User: What is the target, and where is the site? Here are the sequences.

Target: MARVLGDTLPKEIMQALDGRYLERKFGSAYLMVTSDADGTPRPCMLSAGEVLARDEKTLRVGLWPHSNTSRNLARGSPVLICFVAPGTVLYVKGRARPLAPVEGVDIARFEVTVTVVESDLHEGLPVVQGISFTSETGDIGPILDGWRRVLAALAAD

Starting binder: DDDDEEDVRRARAILEEATEEEQEDFEAFLRENVGDDDSDEAIAEAALIFLTGVFFIQVTLNKETFLRLVREGNDEAREFLRFLRRFLRR

In silico complex, binder last:
């Protein structure tokens, strides 16, 4: 059963989402769930280049402005982000608010305030692998460049 | 088992092949989070928090497995623990 840990980001999440070591973090995916207007859950996949931990209570997320997930967050949908890896099953829950756009960067920015963090790691049933992805071409340089631009926009006030 | 030992080898290799900047950050993180308690458990926990955060998809070793292998006398796990302790002596 999931256990409440508190309302601040665990250290491993702070490390994962600090905007550093993006080449090492390529291939990791985090499932984010929002609620559509009719209450239907809507998942999307985030990478380390689309989420930035500002501090232990605050994440920023960058999304395509015309996505349904952006509309859900703009409407005030609850947010769940799942982090699954060996030794880690963490559910970060929070509430989002929109941030002003950054000139010249075509992303919707949201600030998520963490309200609850839960662990769902079960003794005796270790996770062996989380969600992963790769690149068709193998050249991740353009992806990393794009991520750096998104993260810079997320860091801006 | 053989998969667990391979997980230890992979975690060690990741850190050995890490850049100078990554190793410096790891050393600083380890010192801060181990503090005065340099028990095997404290070192393993701090090291795996860092490795999981930075090398998320590449690290398949968890703390419980690592410490069990150390207690069982597994050579790979004991060597990795000695390697981690070297960061604290610098």
């Amino acid at each position: 059963m999931a256990r409440v840990l508190g309302d601040t980001l665990p250290k491993e999440i702070m490390q994962a989402l600090d905007g550093r070591y993006l080449e090492r973090k390529f291939g990791s995916a985090y499932l984010m769930v929002t609620s559509d207007a009719d209450g239907t859950p809507r998942p999307c996949m985030l990478s380390a280049g689309e989420v930035l931990a500002r501090d232990e209570k605050t994440l920023r997320v960058g999304l395509w402005p015309h996505s349904n997930t952006s509309r859900n967050l703009a409407r005030g949908s609850p947010v769940l982000i799942c982090f699954v890896a060996p030794g880690t099953v963490l559910y970060v829950k929070g509430r989002a608010r929109p941030l002003a756009p950054v000139e010249g960067v075509d992303i919707a920015r949201f600030e998520v305030t963490v309200t609850v963090v839960e662990s769902d790691l079960h003794e005796g049933l270790p996770v062996v692998q989380g969600i992963s992805f790769t690149s068709e071409t193998g050249d991740i340089g353009p992806i990393l460049d794009g991520w750096r631009r998104v993260l810079a926009a997320l860091a801006a006030d | 088992d053989d998969d667990d030992e391979e997980d230890v080898r992979r975690a060690r290799a990741i850190l050995e092949e890490a850049t100078e900047e990554e190793q410096e950050d790891f050393e600083a993180f380890l010192r801060e989070n181990v503090g005065d308690d340099d028990s095997d458990e404290a070192i393993a926990e701090a090291a795996l928090i860092f490795l999981t955060g930075v090398f998320f998809i590449q690290v398949t070793l968890n703390k419980e497995t690592f410490l069990r292998l150390v207690r069982e006398g597994n050579d790979e796990a004991r060597e990795f623990l000695r390697f981690l302790r070297r960061f604290l002596r610098r």

Reply: The target is a bacterial protein of the pyridoxamine 5'-phosphate oxidase family. The site spans a largely helical stretch from Lys11 to Lys25, the loop through Ser28, and loops around Pro86 and Val128. Every structure and outcome here is computed, with no affinity measured.

User: Is the 90-residue binder predicted to attach better with E22Q and F56H together?

Reply: No, less well. The substitutions remove a charge from helix 2 and make a loop ring more polar. Neither design has a reliable pose, and the blame can't be divided.

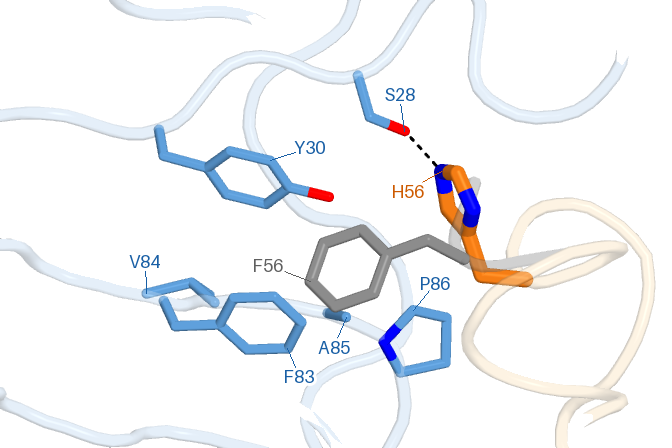
F56H, with the old side chain gray, the new one orange, and target residues including Ser28 and Ala85 blue. In every panel, a dashed line is a polar contact in that particular model; the description keeps to bonds found in a majority of the models.

User: Could T52I, in helix 3, cost the binder some grip?

Reply: No, the predicted grip stays about as before. Isoleucine replaces a hydroxyl-bearing side chain with a greasier one, but the placement remains uncertain. The starting design stays the parent.

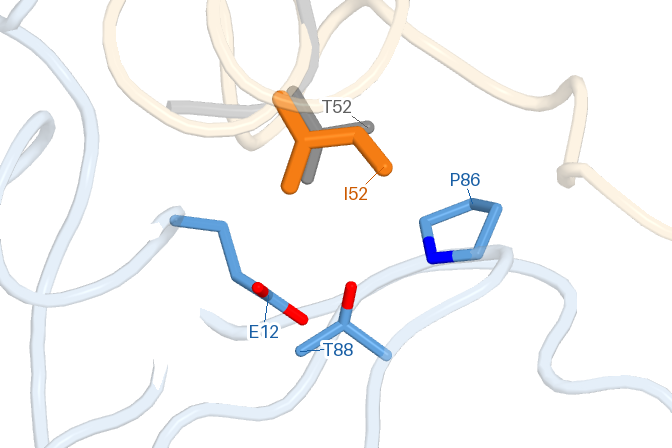
T52I with the target's Glu12, Pro86 and Thr88.

User: Say we put A18D into a binder loop. Gain, loss or no real change?

Reply: A predicted loss. It adds charge to an already acidic binder, though without a settled pose the cause is unclear.

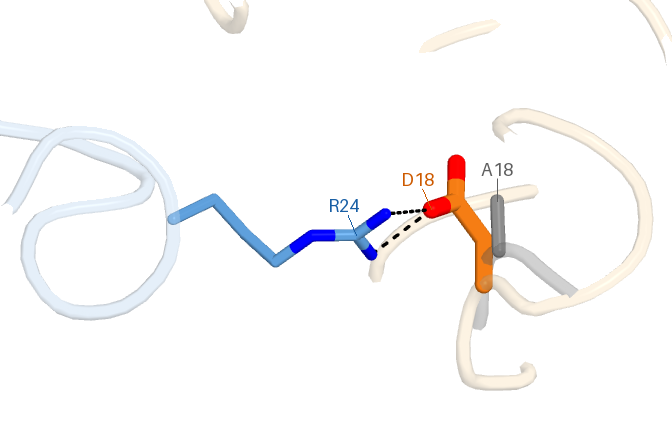
A18D with the target's Arg24.

User: Does the binder attach better after F55Q?

Reply: No, it is predicted to attach less well. A polar amide replaces an aromatic ring in the loop after helix 3. Losing hydrophobic surface may matter, but there are no dependable contacts to check.

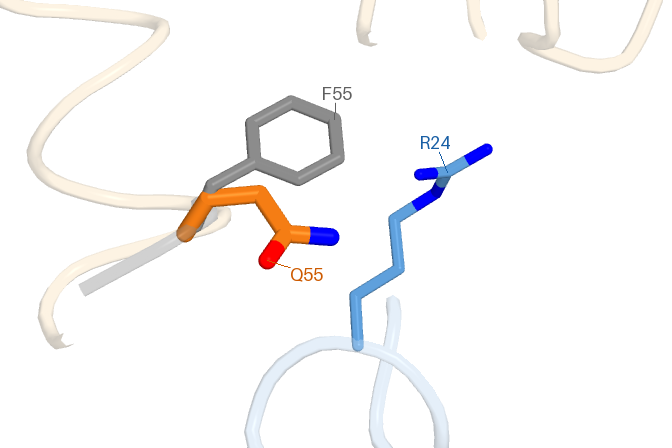
F55Q with the target's Arg24.

User: Could D25W loosen the grip?

Reply: Yes, the modelled grip loosens. Helix 2 trades a small acid for a bulky ring, and again no trustworthy pose explains the result.

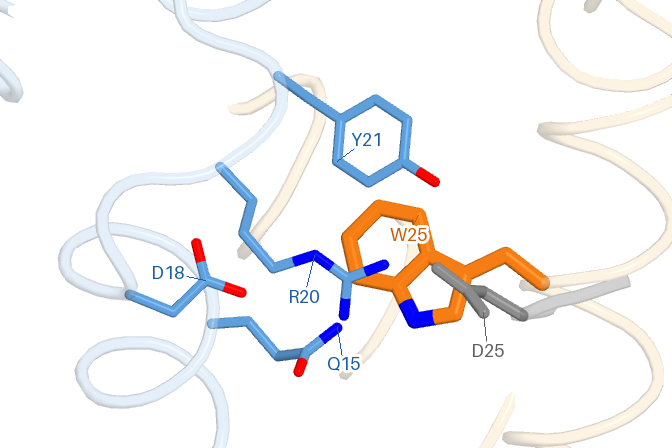
D25W with the target's Gln15, Arg20 and Tyr21.

User: Suppose we make F56P. Gain, loss or neither?

Reply: A large predicted gain. A credible pose appears, with the binder's Pro56 resting against the target's Lys25 and Ser28. Proline is compact and restricts the backbone, so it plausibly holds the loop in a shape that fits here. This mutant becomes the parent.

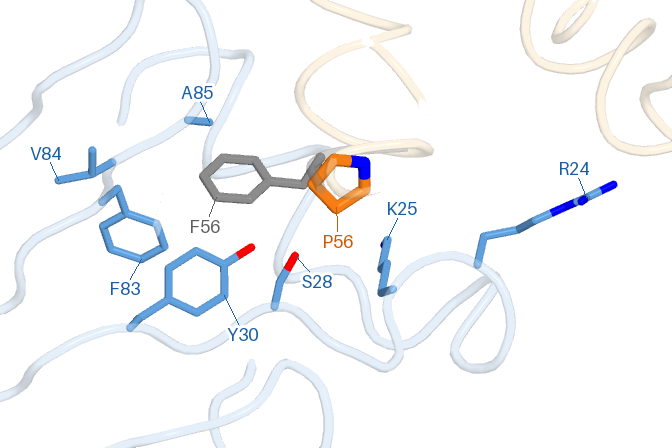
F56P with target residues including Lys25 and Ser28.

User: Does E64D, in helix 4, improve attachment?

Reply: No, predicted binding is about as before. Glu64 only grazes the target's Leu121, and the shorter aspartate has no lasting contact, so little seems to be at stake. The parent stays.

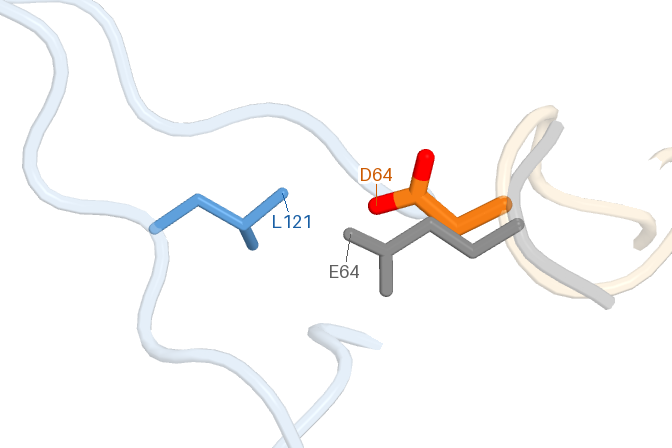
E64D with the target's Leu121.

User: Could D25L cost some grip?

Reply: Yes, the predicted grip loosens sharply. The parent's Asp25 forms a salt bridge with the target's Arg20 and a hydrogen bond to its Tyr21. Leucine can do neither, and the pose becomes unreliable. Tryptophan also fares worse here, which suggests the carboxylate matters.

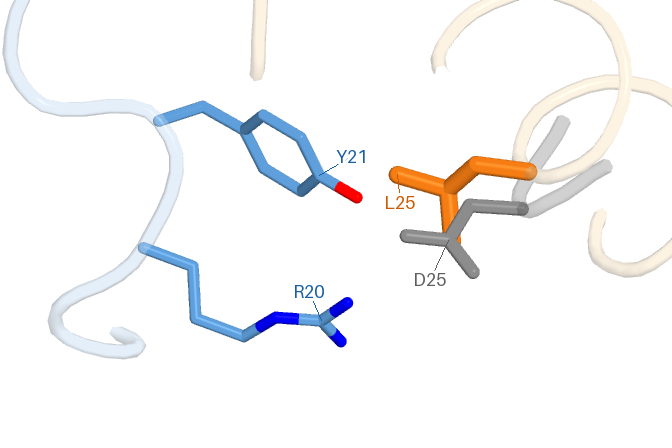
D25L with the target's Arg20 and Tyr21.

User: Say we engineer I57F into the loop. Which way does binding go?

Reply: A large computed loss. Ile57 nestles against the target's Gly27 and Ser28, whereas phenylalanine lies against Ser132 instead. The binder's Phe50 picks up the target's Gln15, without making up the loss. The ring probably cannot sit where the smaller, branched side chain does.

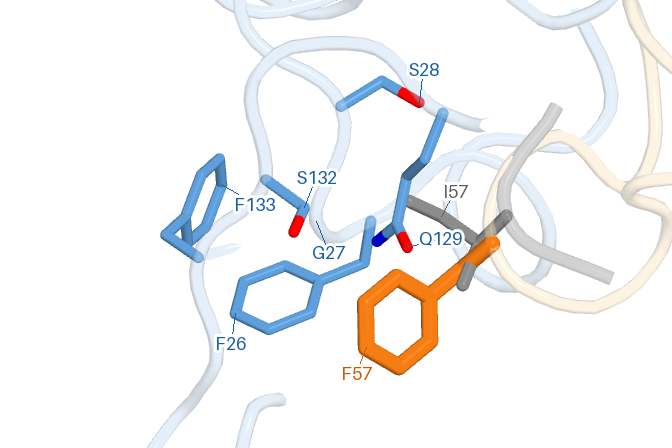
I57F with target residues including Gly27, Ser28 and Ser132.

User: Does the binder attach better with P56Y?

Reply: No, far less well in the prediction. Tyrosine keeps the target's Ser28, gives up Lys25, touches Ala85 and hydrogen bonds to the backbone of Val84 and Ile131. The binder's Thr52 also meets the target's Phe83. New contacts need not mean a better design: proline beats both tyrosine and phenylalanine here, perhaps because loop shape matters more.

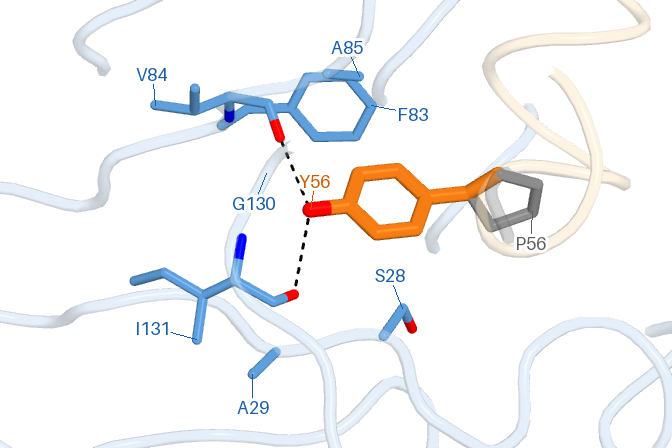
P56Y with target residues including Ser28, Val84, Ala85 and Ile131.

User: Could E21I and T52I together weaken the grip?

Reply: No, the predicted grip tightens. Ile21 gives up the glutamate's salt bridge to the target's Arg20 and its packing against Tyr21. Thr52 only brushes the target's Ala85, Pro86 and Thr88, while Ile52 settles against Pro86, a natural nonpolar partner. The binder's Phe50 and Val54 also gain contact with the target's Gln15.

Neither substitution can take sole credit, since T52I alone makes little difference in the starting design and is untested alone in this parent. Both carry forward.

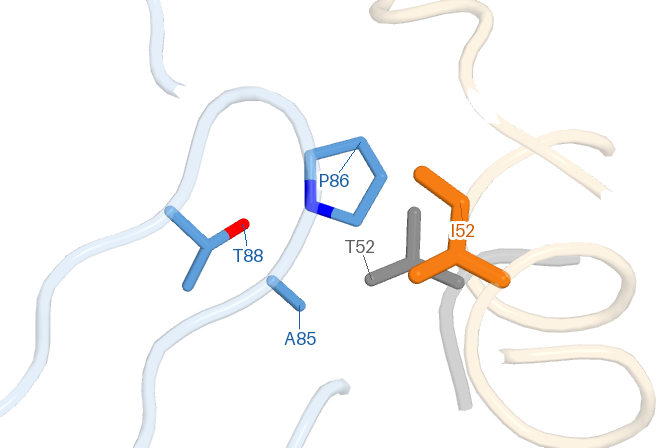
T52I with the target's Ala85, Pro86 and Thr88.

User: With F50R in helix 3, is it gain, loss or no real change?

Reply: A large predicted loss. Like phenylalanine, arginine lies against the target's Gln15, and it adds a hydrogen bond, but it brings positive charge near the target's Arg20. The binder's Ile52 loses Pro86, and Val54 loses Gln15. Repulsion may be unseating the helix.

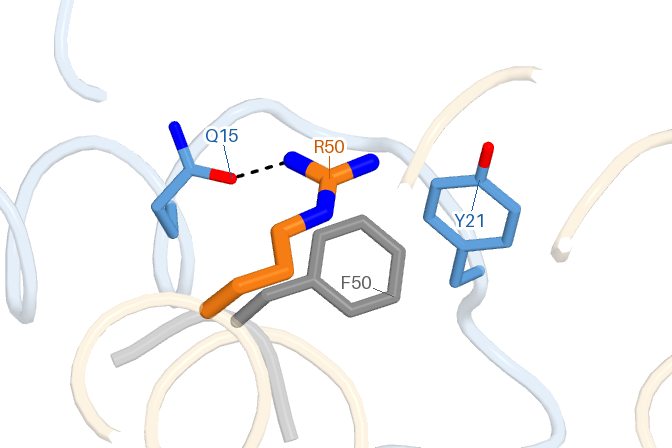
F50R with the target's Gln15 and Tyr21.

User: And does F50W make it attach better?

Reply: Yes, it is predicted to attach better. Tryptophan keeps the packing against the target's Gln15, although the binder's Val54 loses its own contact there. The contacts alone don't explain the gain, but a broader, uncharged ring may cover the glutamine more fully. This mutant is the new parent.

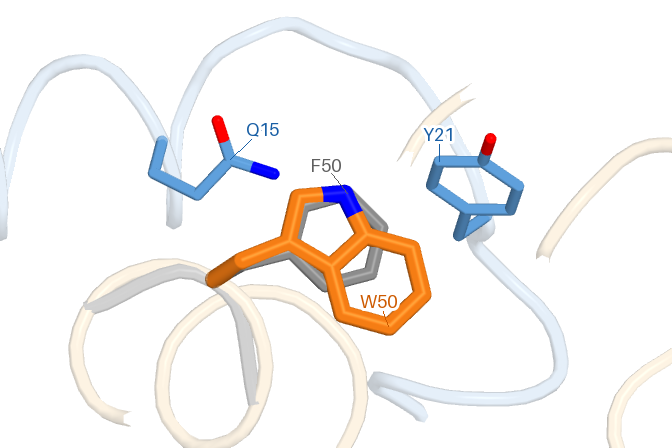
F50W with the target's Gln15 and Tyr21.

User: Could W50V cost it some grip?

Reply: Yes, much of its modelled grip. Where Trp50 rests on the target's Gln15, valine leaves the binder without a dependable pose. It is probably too short, and it is less suited to a helix. The variants at this position point to a need for a large aromatic face.

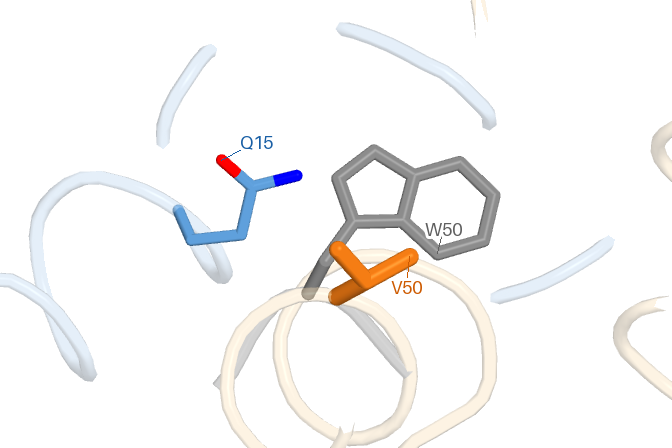
W50V laid onto the parent's pose, with the target's Gln15.

User: Say we introduce I49K, also in helix 3. Gain, loss or neither?

Reply: A predicted loss. Ile49 lies against the target's Lys11 and Glu12. Lysine keeps Glu12 and forms a salt bridge with it, but leaves Lys11, which the binder's Phe29 now touches. Meanwhile the binder's Asn33 loses its hydrogen bond to Lys11, Ile52 loses Pro86, and Val54 loses Arg24. The salt bridge apparently doesn't repay that disturbance.

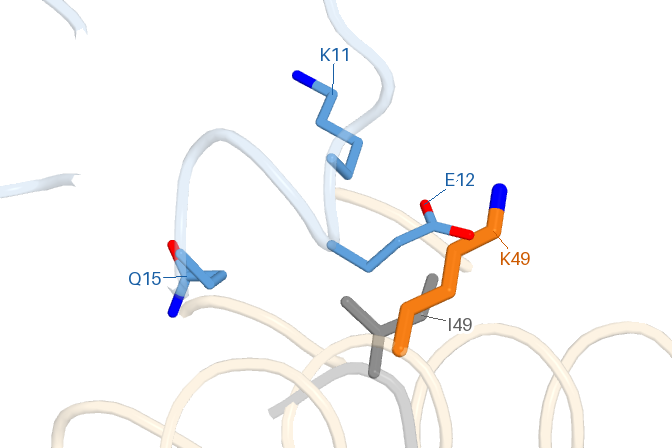
I49K with the target's Lys11, Glu12 and Gln15.

User: Does T60M improve attachment?

Reply: No, computed binding is about as before. In the binder's loop, Thr60 sits against the target's Val128, while the longer methionine only skims Pro86, Val128 and Gln129. The extra reach seems to buy nothing, and threonine stays.

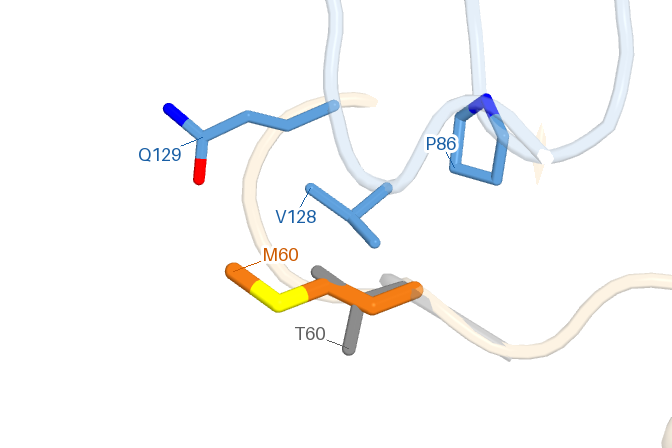
T60M with the target's Pro86, Val128 and Gln129.

User: Which design is best overall?

Reply: The one carrying E21I, F50W, T52I and F56P. It is predicted to bind far better than the start, with a confidently modelled interface.

Its sequence is: DDDDEEDVRRARAILEEATEIEQEDFEAFLRENVGDDDSDEAIAEAALIWLIGVFPIQVTLNKETFLRLVREGNDEAREFLRFLRRFLRR

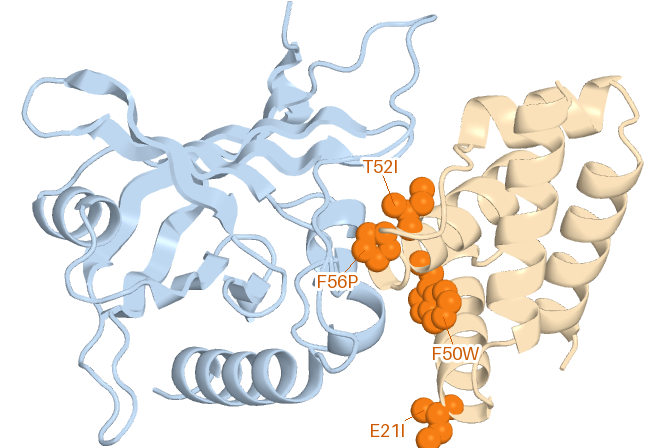
The final complex, with the target pale blue, the binder pale orange and side chains that differ from the start as orange spheres.

User: So what does this target want from a binder?

Reply: The predictions favor an acid at binder position 25, facing the target's Arg20 and Tyr21, and a large aromatic at 50, best of all tryptophan, over Gln15. They favor isoleucine at 49 against Lys11 and Glu12, and a compact loop, with Pro56 against Lys25 and Ser28 and Ile57 against Gly27 and Ser28. Phe55 lies against the target's Arg24, and Ile52 against Pro86, though the latter helps only as part of a pair. The binder's Glu22 and Asn33 add polar links to Arg24 and Lys11, neither tested alone.

The predictions disfavor hydrophobic replacements at 25, bulky rings at 56 or 57, glutamine at 55, a small side chain at 50, and positive charge at 49 or 50. An added hydrogen bond or salt bridge is not expected to help when it comes at the expense of the surrounding fit.